The target is NrdH-redoxin from Arthrobacter.

Target sequence: MDPVSGPTPTLELITKNECHLCTDARAVVARVAADLGLAWSETGIDGDAGLTARYGEEIPVVLVDGVPRDFWHIDPVRLRTVLERSMGV

Starting nanobody, numbered sequentially along the chain: QVQLQESGGGLVQPGGSLRLSCAASGRTFKDYSMGWFRQAPGKGREFVASISSRGTLTDYTDSVKGRFTISRDNAKNTMYLQMNNLKPEDTATYYCARASYKGLYDEEEDYDHWGQGTQVTVSS

The two are predicted to dock like this:
């Protein structure tokens, strides 16, 4: 897989335990990340008071460069657009 | 058809405060993320802050973090920008805008409706 010219965004999915929306969110993020050749990570809020206070009512949340770009039901077309813009494509 | 109207701009001394309001028409205000942008003379329009449709997620450009607070009251169809500890570099025309999508966005192209702007001047 060839790297894309320009900056490489960070891609993070914020999740929690017992989260039925999170399964679909993971699938969307994984697919979009794979298509664009990006790494991504998952961070659970469980046991973290700061993350729970910040994101707890919007889980799952997708962050690009630390900014919440989508939540609950993640739109793959919009997520791809945001990532491509960050990558300069 | 949504229309956006900013108010609350003015002249203030450095260190002062202003509160901008953005009144939105129509029944769908509560469904959209909103943002504030600003444009200084001779410069492009830059992102200031954004807020999710429920008012629970926010983002700020680095230069205003800790000084500006974005908020919204969906019952009044109004978004606000509280600006504290104002500096000369905050001088600009401030625009409110409605995002075309949910989530927080910092690019003009992510916003499909714009107000006409309100002037903020910070001068000693």
């Amino acid at each position: 897989m060839d790297p894309v010219s320009g900056p490489t965004p960070t891609l993070e999915l914020i999740t929690k335990n017992e989260c039925h929306l999170c399964t679909d969110a993971r699938a969307v993020v994984a697919r979009v990340a794979a298509d664009l050749g990006l790494a991504w990570s998952e961070t659970g809020i469980d046991g973290d008071a700061g993350l729970t206070a910040r994101y707890g009512e919007e889980i799952p949340v997708v962050l690009v460069d630390g900014v919440p770009r989508d939540f609950w039901h993640i739109d793959p077309v919009r997520l791809r657009t945001v990532l491509e813009r960050s990558m300069g494509v | 058809q949504v229309q956006l109207q900013e108010s609350g701009g003015g002249l203030v001394q450095p260190g002062g405060s202003l509160r901008l309001s953005c009144a939105a028409s129509g029944r769908t205000f509560k469904d959209y993320s909103m943002g504030w942008f600003r444009q200084a003379p001779g410069k492009g329009r830059e992102f200031v802050a954004s807020i999710s449709s429920r008012g629970t997620l926010t983002d700020y450009t680095d230069s205003v973090k800790g000084r500006f607070t974005i908020s919204r009251d969906n019952a009044k169809n109004t978004m606000y920008l509280q600006m504290n500890n104002l500096k000369p570099e905050d001088t600009a025309t401030y625009y409110c805008a409605r995002a075309s999508y949910k989530g927080l966005y910092d690019e003009e192209e992510d916003y499909d409706h714009w107000g006409q702007g309100t002037q903020v001047t910070v001068s000693s």

All structures and binding outcomes here are computed predictions rather than measurements.

With K102W and Y105D introduced in CDR3, the binder's predicted affinity falls. K102 forms a salt bridge with target D70, touches F71 and hydrogen-bonds to the H73 backbone, while Y105 lies against target R69, R78 and V82. The variant cannot be placed reliably, and neither substitution can be blamed alone. The starting design remains the reference.

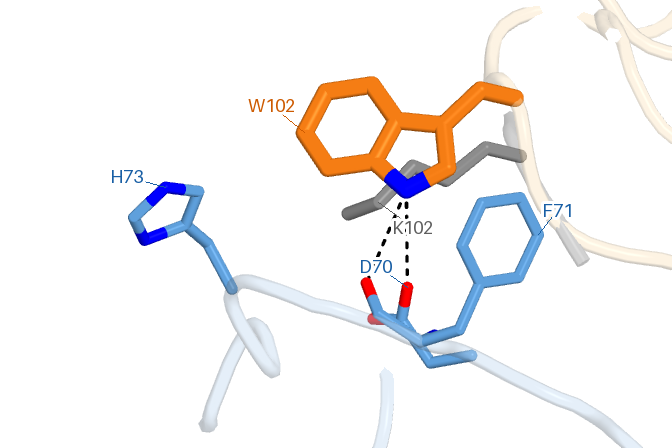
K102W beside target D70, F71 and H73, with the old side chain gray, the new one orange and target residues blue. In every panel, a dashed line is a polar contact in that particular model; the discussion ignores those that don't recur across predictions.

The predicted affinity conferred by S52A and R54K in CDR2 far exceeds that of the reference. S52 has no stable partner, whereas A52 meets the target F71 ring. K54 keeps the arginine's contact with target W72 and adds E58. A methyl group plausibly suits the ring, and lysine the acidic neighbor, but their contributions are not separated. This variant becomes the reference.

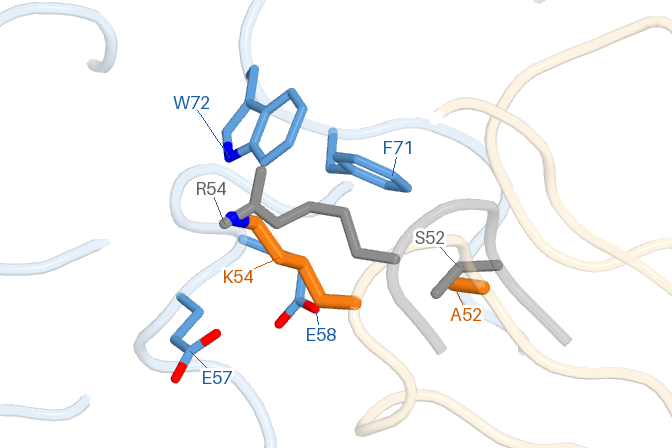
S52A and R54K with target E57, E58, F71 and W72.

The D106S, D110E variant is predicted to engage the target less strongly than the reference. In CDR3, position 106 only grazes target R69 with either side chain, and E110 retains the salt bridges to target R78 and R85. Binder Y101 and E107 even gain interactions, so the contacts do not explain the decline.

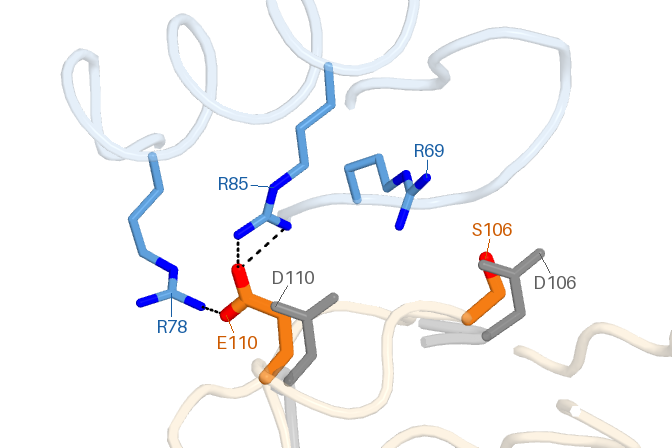
D106S and D110E with target R69, R78 and R85.

With K102N introduced, computed affinity falls sharply. Asparagine still touches target F71 but loses the D70 salt bridge and the hydrogen bond to the H73 backbone. Binder L57 also leaves target F71. In this background, a salt bridge gained between binder D106 and target R69 apparently cannot compensate.

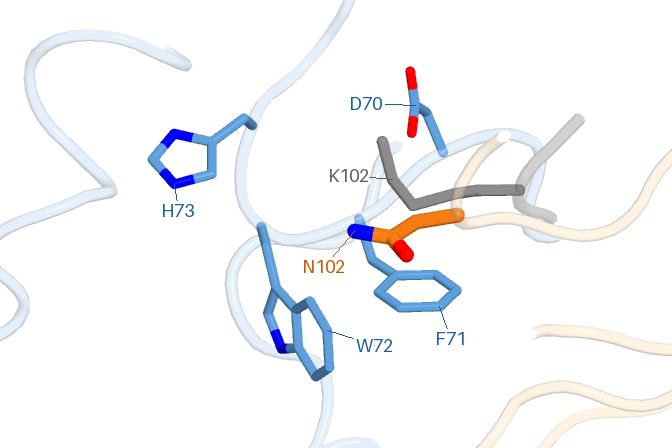
K102N with target D70, F71, W72 and H73.

The modelled affinity conferred by G103A trails the reference by a wide margin. This CDR3 glycine skims target residues P68 to F71. Alanine presses against D70 and F71, while binder L104 and Y105 lose their hydrogen bonds to the backbone of target P68 and R69. The added methyl probably pushes the loop off this strand.

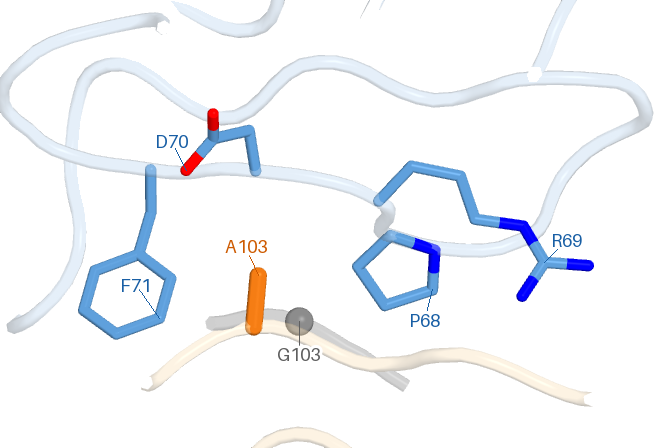
G103A with target P68, R69, D70 and F71.

The K54F variant is expected to bind far less strongly than the reference. The ring keeps target E58 and W72 and adds E57 and F71, but binder L57 loses its own F71 contact. Removing a positive charge beside the target's glutamates may cost more than the extra surface returns.

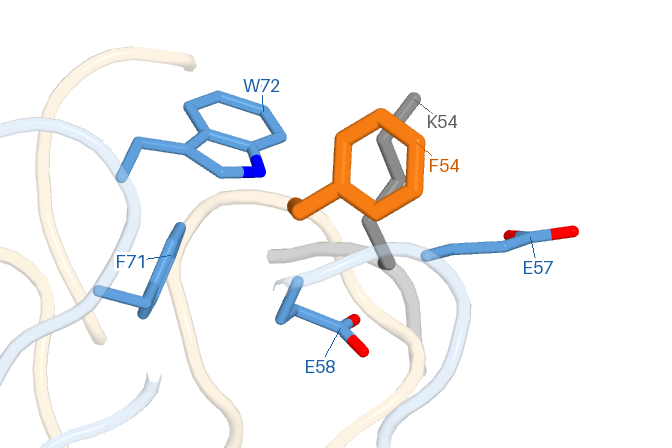
K54F with target E57, E58, F71 and W72.

With D110E introduced alone, predicted affinity drops steeply, further than it does alongside D106S. The salt bridges to target R78 and R85 persist, so the contacts offer no explanation. The shorter aspartate may simply hold the charge in a better position.

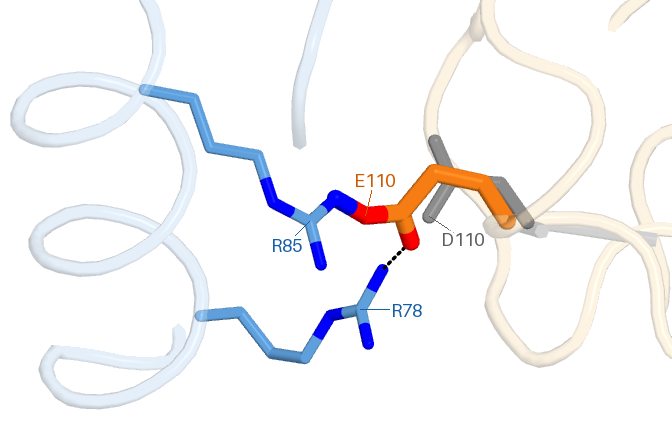
D110E with target R78 and R85.

The computed affinity conferred by K54A and Y101F trails that of the reference. A54 keeps target E58 but loses W72, and binder L57 trades target F71 for target R54. In CDR3, F101 rests against target R78 as tyrosine does. Lost reach at position 54 is a plausible cause, though the missing hydroxyl at 101 could also matter.

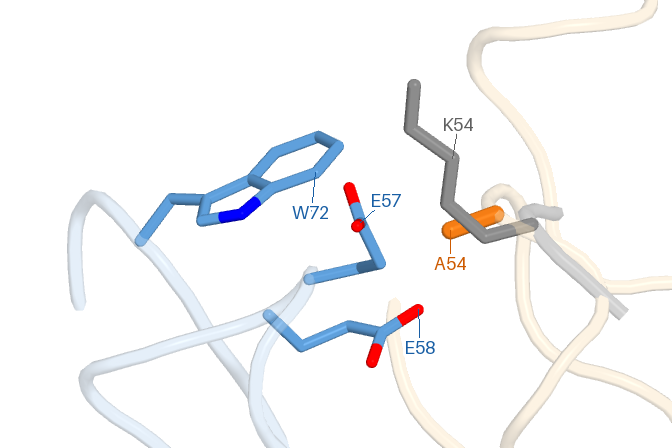
K54A with target E57, E58 and W72.

The L57G variant is predicted to engage the target far less strongly than the reference. This CDR2 leucine sits among target Y55, E58, P68 and F71, a largely nonpolar patch. Glycine has no side chain to cover it and may also loosen the loop, although no dependable complex emerges to show this.

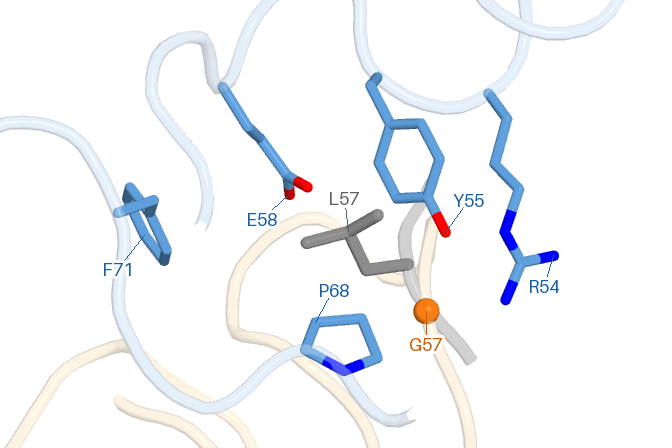
L57G with target Y55, E58, P68 and F71.

With K102G introduced, modelled affinity falls a long way, and the binding geometry becomes uncertain. The substitution removes the side chain that reaches target D70, F71 and H73, which probably deprives CDR3 of an anchor.

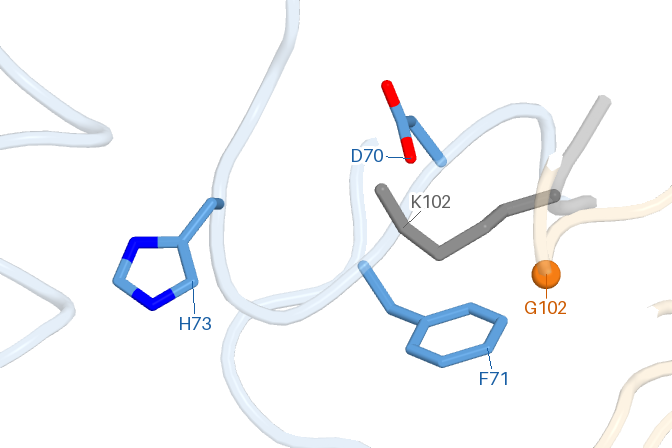
K102G with target D70, F71 and H73.

The predicted affinity conferred by L57Y lies far below that of the reference. Tyrosine keeps all of leucine's partners and adds a hydrogen bond to target E58, while binder K54 and T56 also gain contacts. These changes do not account for the loss, though the larger, more polar ring may fit the patch poorly.

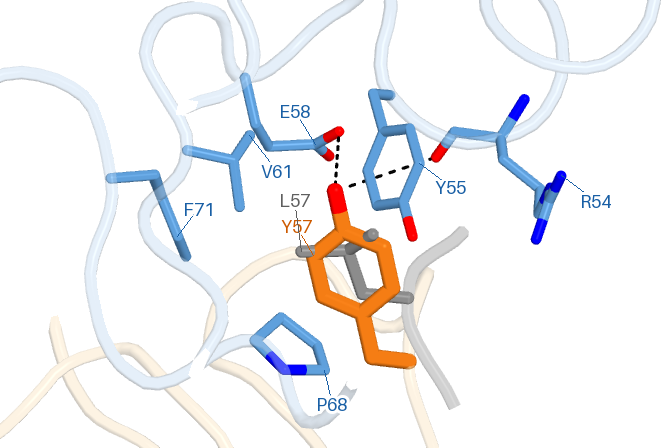
L57Y with target Y55, E58, P68 and F71.

The K102N, Y105H variant is computed to engage the target more strongly than the reference. N102 again retains only target F71. H105 keeps tyrosine's hydrogen bond to target R78 but gives up its other contacts with R69 and R78. Binder L104 gains target V67, and binder L57 loses F71. Since K102N alone is strongly unfavorable, Y105H makes the difference in this background, perhaps because a smaller ring lets CDR3 settle differently. Both substitutions enter the reference.

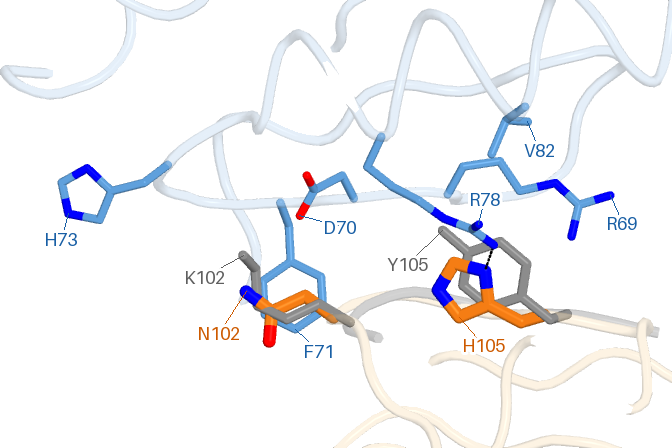
K102N and Y105H with target R69, D70, F71, H73, R78 and V82.

With S33N introduced in CDR1, predicted affinity rises. Serine makes no lasting contact, and asparagine only brushes target F71, so the benefit may be indirect. Binder K54, L57 and D59 gain contacts with target E57, F71 and V67, respectively, while binder L104 releases V67. This variant becomes the reference.

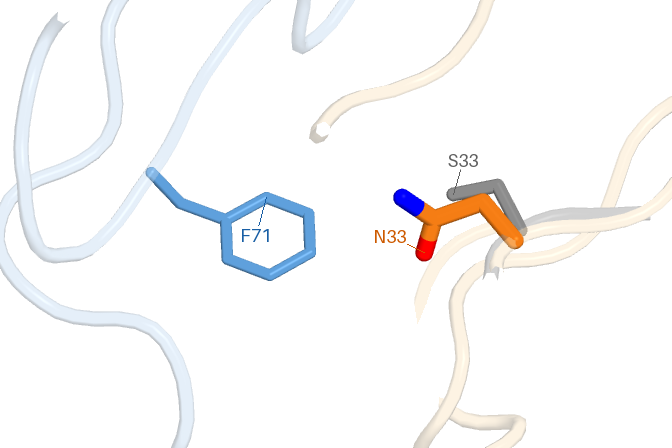
S33N with target F71.

The expected affinity conferred by N102Y falls far short of the reference. In the current background, N102 hydrogen-bonds to target D70 and the F71 backbone, and also lies against F71. A bulky tyrosine probably cannot reproduce this compact polar arrangement, but its placement is too uncertain to tell.

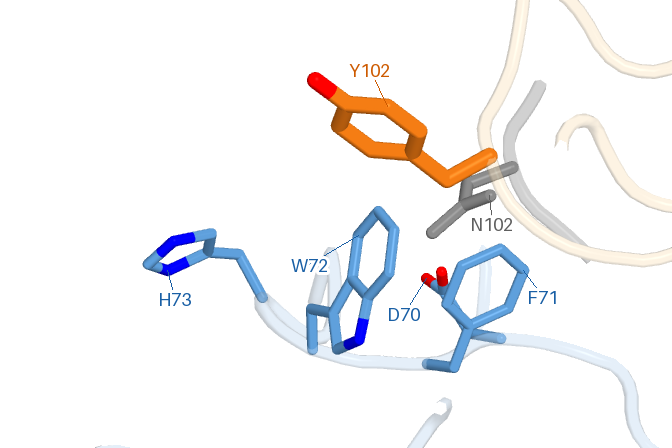
N102Y with target D70, F71, W72 and H73.

The L57P, D110S variant is predicted to bind far less strongly than the reference, and it yields no trustworthy bound structure. Proline replaces the leucine covering target Y55, P68 and F71 and restricts the backbone. Serine removes the charge that pairs with target R78 and R85. Either change could be responsible.

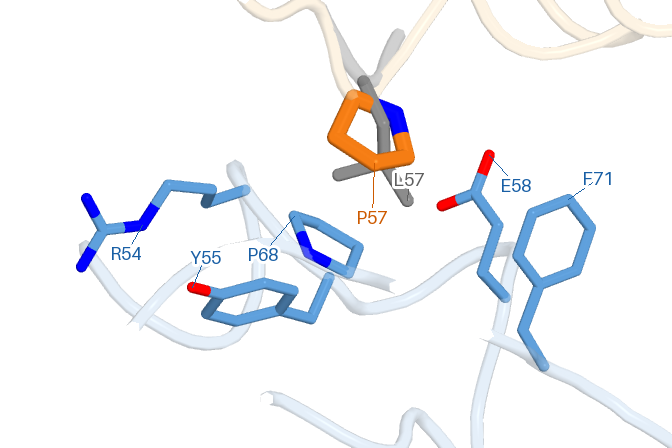
L57P, laid onto the earlier design's pose, with target Y55, E58, P68 and F71.

With Y101R introduced, computed affinity falls sharply. Arginine still lies against target R78, but now brings like charges together, and binder D110 loses its salt bridge to target R85. These changes likely outweigh the contacts that binder H105 gains with target R69.

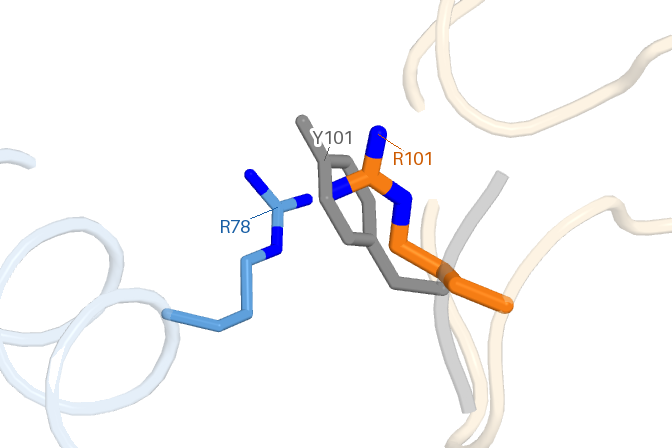
Y101R with target R78.

The modelled affinity conferred by Y101Q and E107Q trails that of the reference. These CDR3 positions keep their contacts with target R78 and R85, respectively, and binder H105 gains interactions, so no lost contact explains the result. Giving up an aromatic face or a negative charge beside the arginines could each contribute.

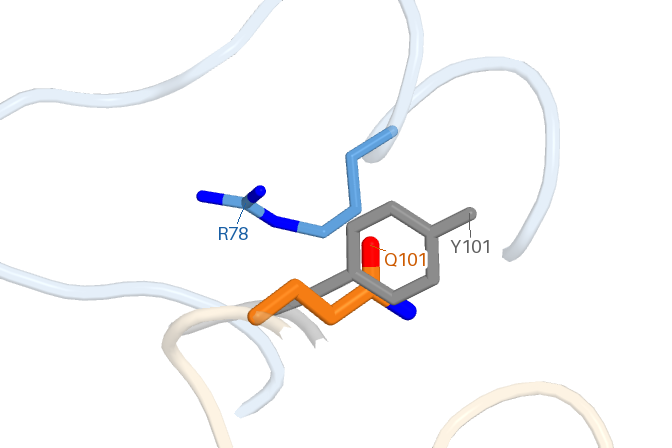
Y101Q with target R78.

The Y101R, N102Q variant is predicted to engage the target far less strongly than the reference. Q102 touches target F71 and W72 but lacks asparagine's hydrogen bonds to D70 and the F71 backbone. R101 stays against target R78, and binder D110 again loses target R85. Y101R is already very costly alone, so the effect of N102Q remains unclear.

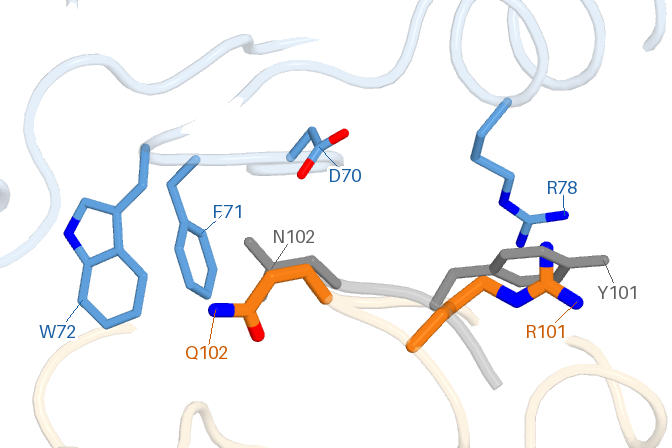
Y101R and N102Q with target D70, F71, W72 and R78.

The best design carries S33N, S52A, R54K, K102N and Y105H. Its predicted binding is far better than that of the starting nanobody, and its interface is modelled with confidence.

Final sequence: QVQLQESGGGLVQPGGSLRLSCAASGRTFKDYNMGWFRQAPGKGREFVASIASKGTLTDYTDSVKGRFTISRDNAKNTMYLQMNNLKPEDTATYYCARASYNGLHDEEEDYDHWGQGTQVTVSS

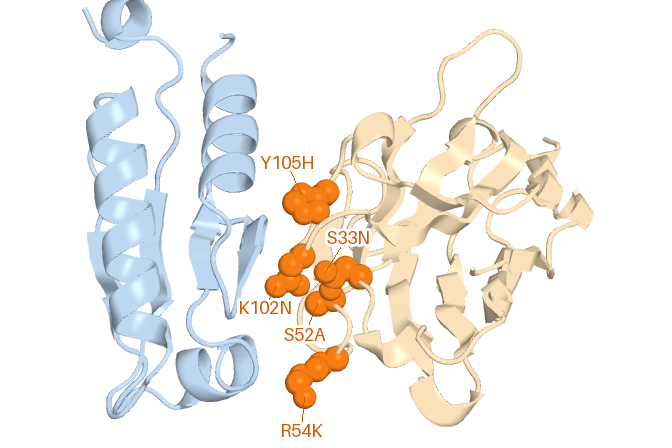
The final complex, with the target pale blue, the binder pale orange and side chains that differ from the start as orange spheres.

The predictions favor a binder whose CDR2 covers the target's Y55, P68, F71 and W72 surface without aromatic bulk. That means leucine at 57, together with the jointly introduced alanine at 52 and lysine at 54, the latter near the target's glutamates. Asparagine at 33 helps from the edge. In CDR3, glycine at 103 appears to let L104 pair with the target's backbone. Position 102 favors a polar side chain that reaches target D70: lysine alongside Y105 or, better, asparagine alongside H105. The target's basic R69, R78 and R85 are met by binder Y101, H105 and the acidic D106, E107, E109 and D110, with aspartate preferred to glutamate at 110.

The predictions disfavor phenylalanine at 54, glycine or tyrosine at 57, arginine at 101, glycine or a large ring at 102, and even a methyl at 103. Extra contacts alone are a poor guide, since several variants add them and still lose predicted affinity.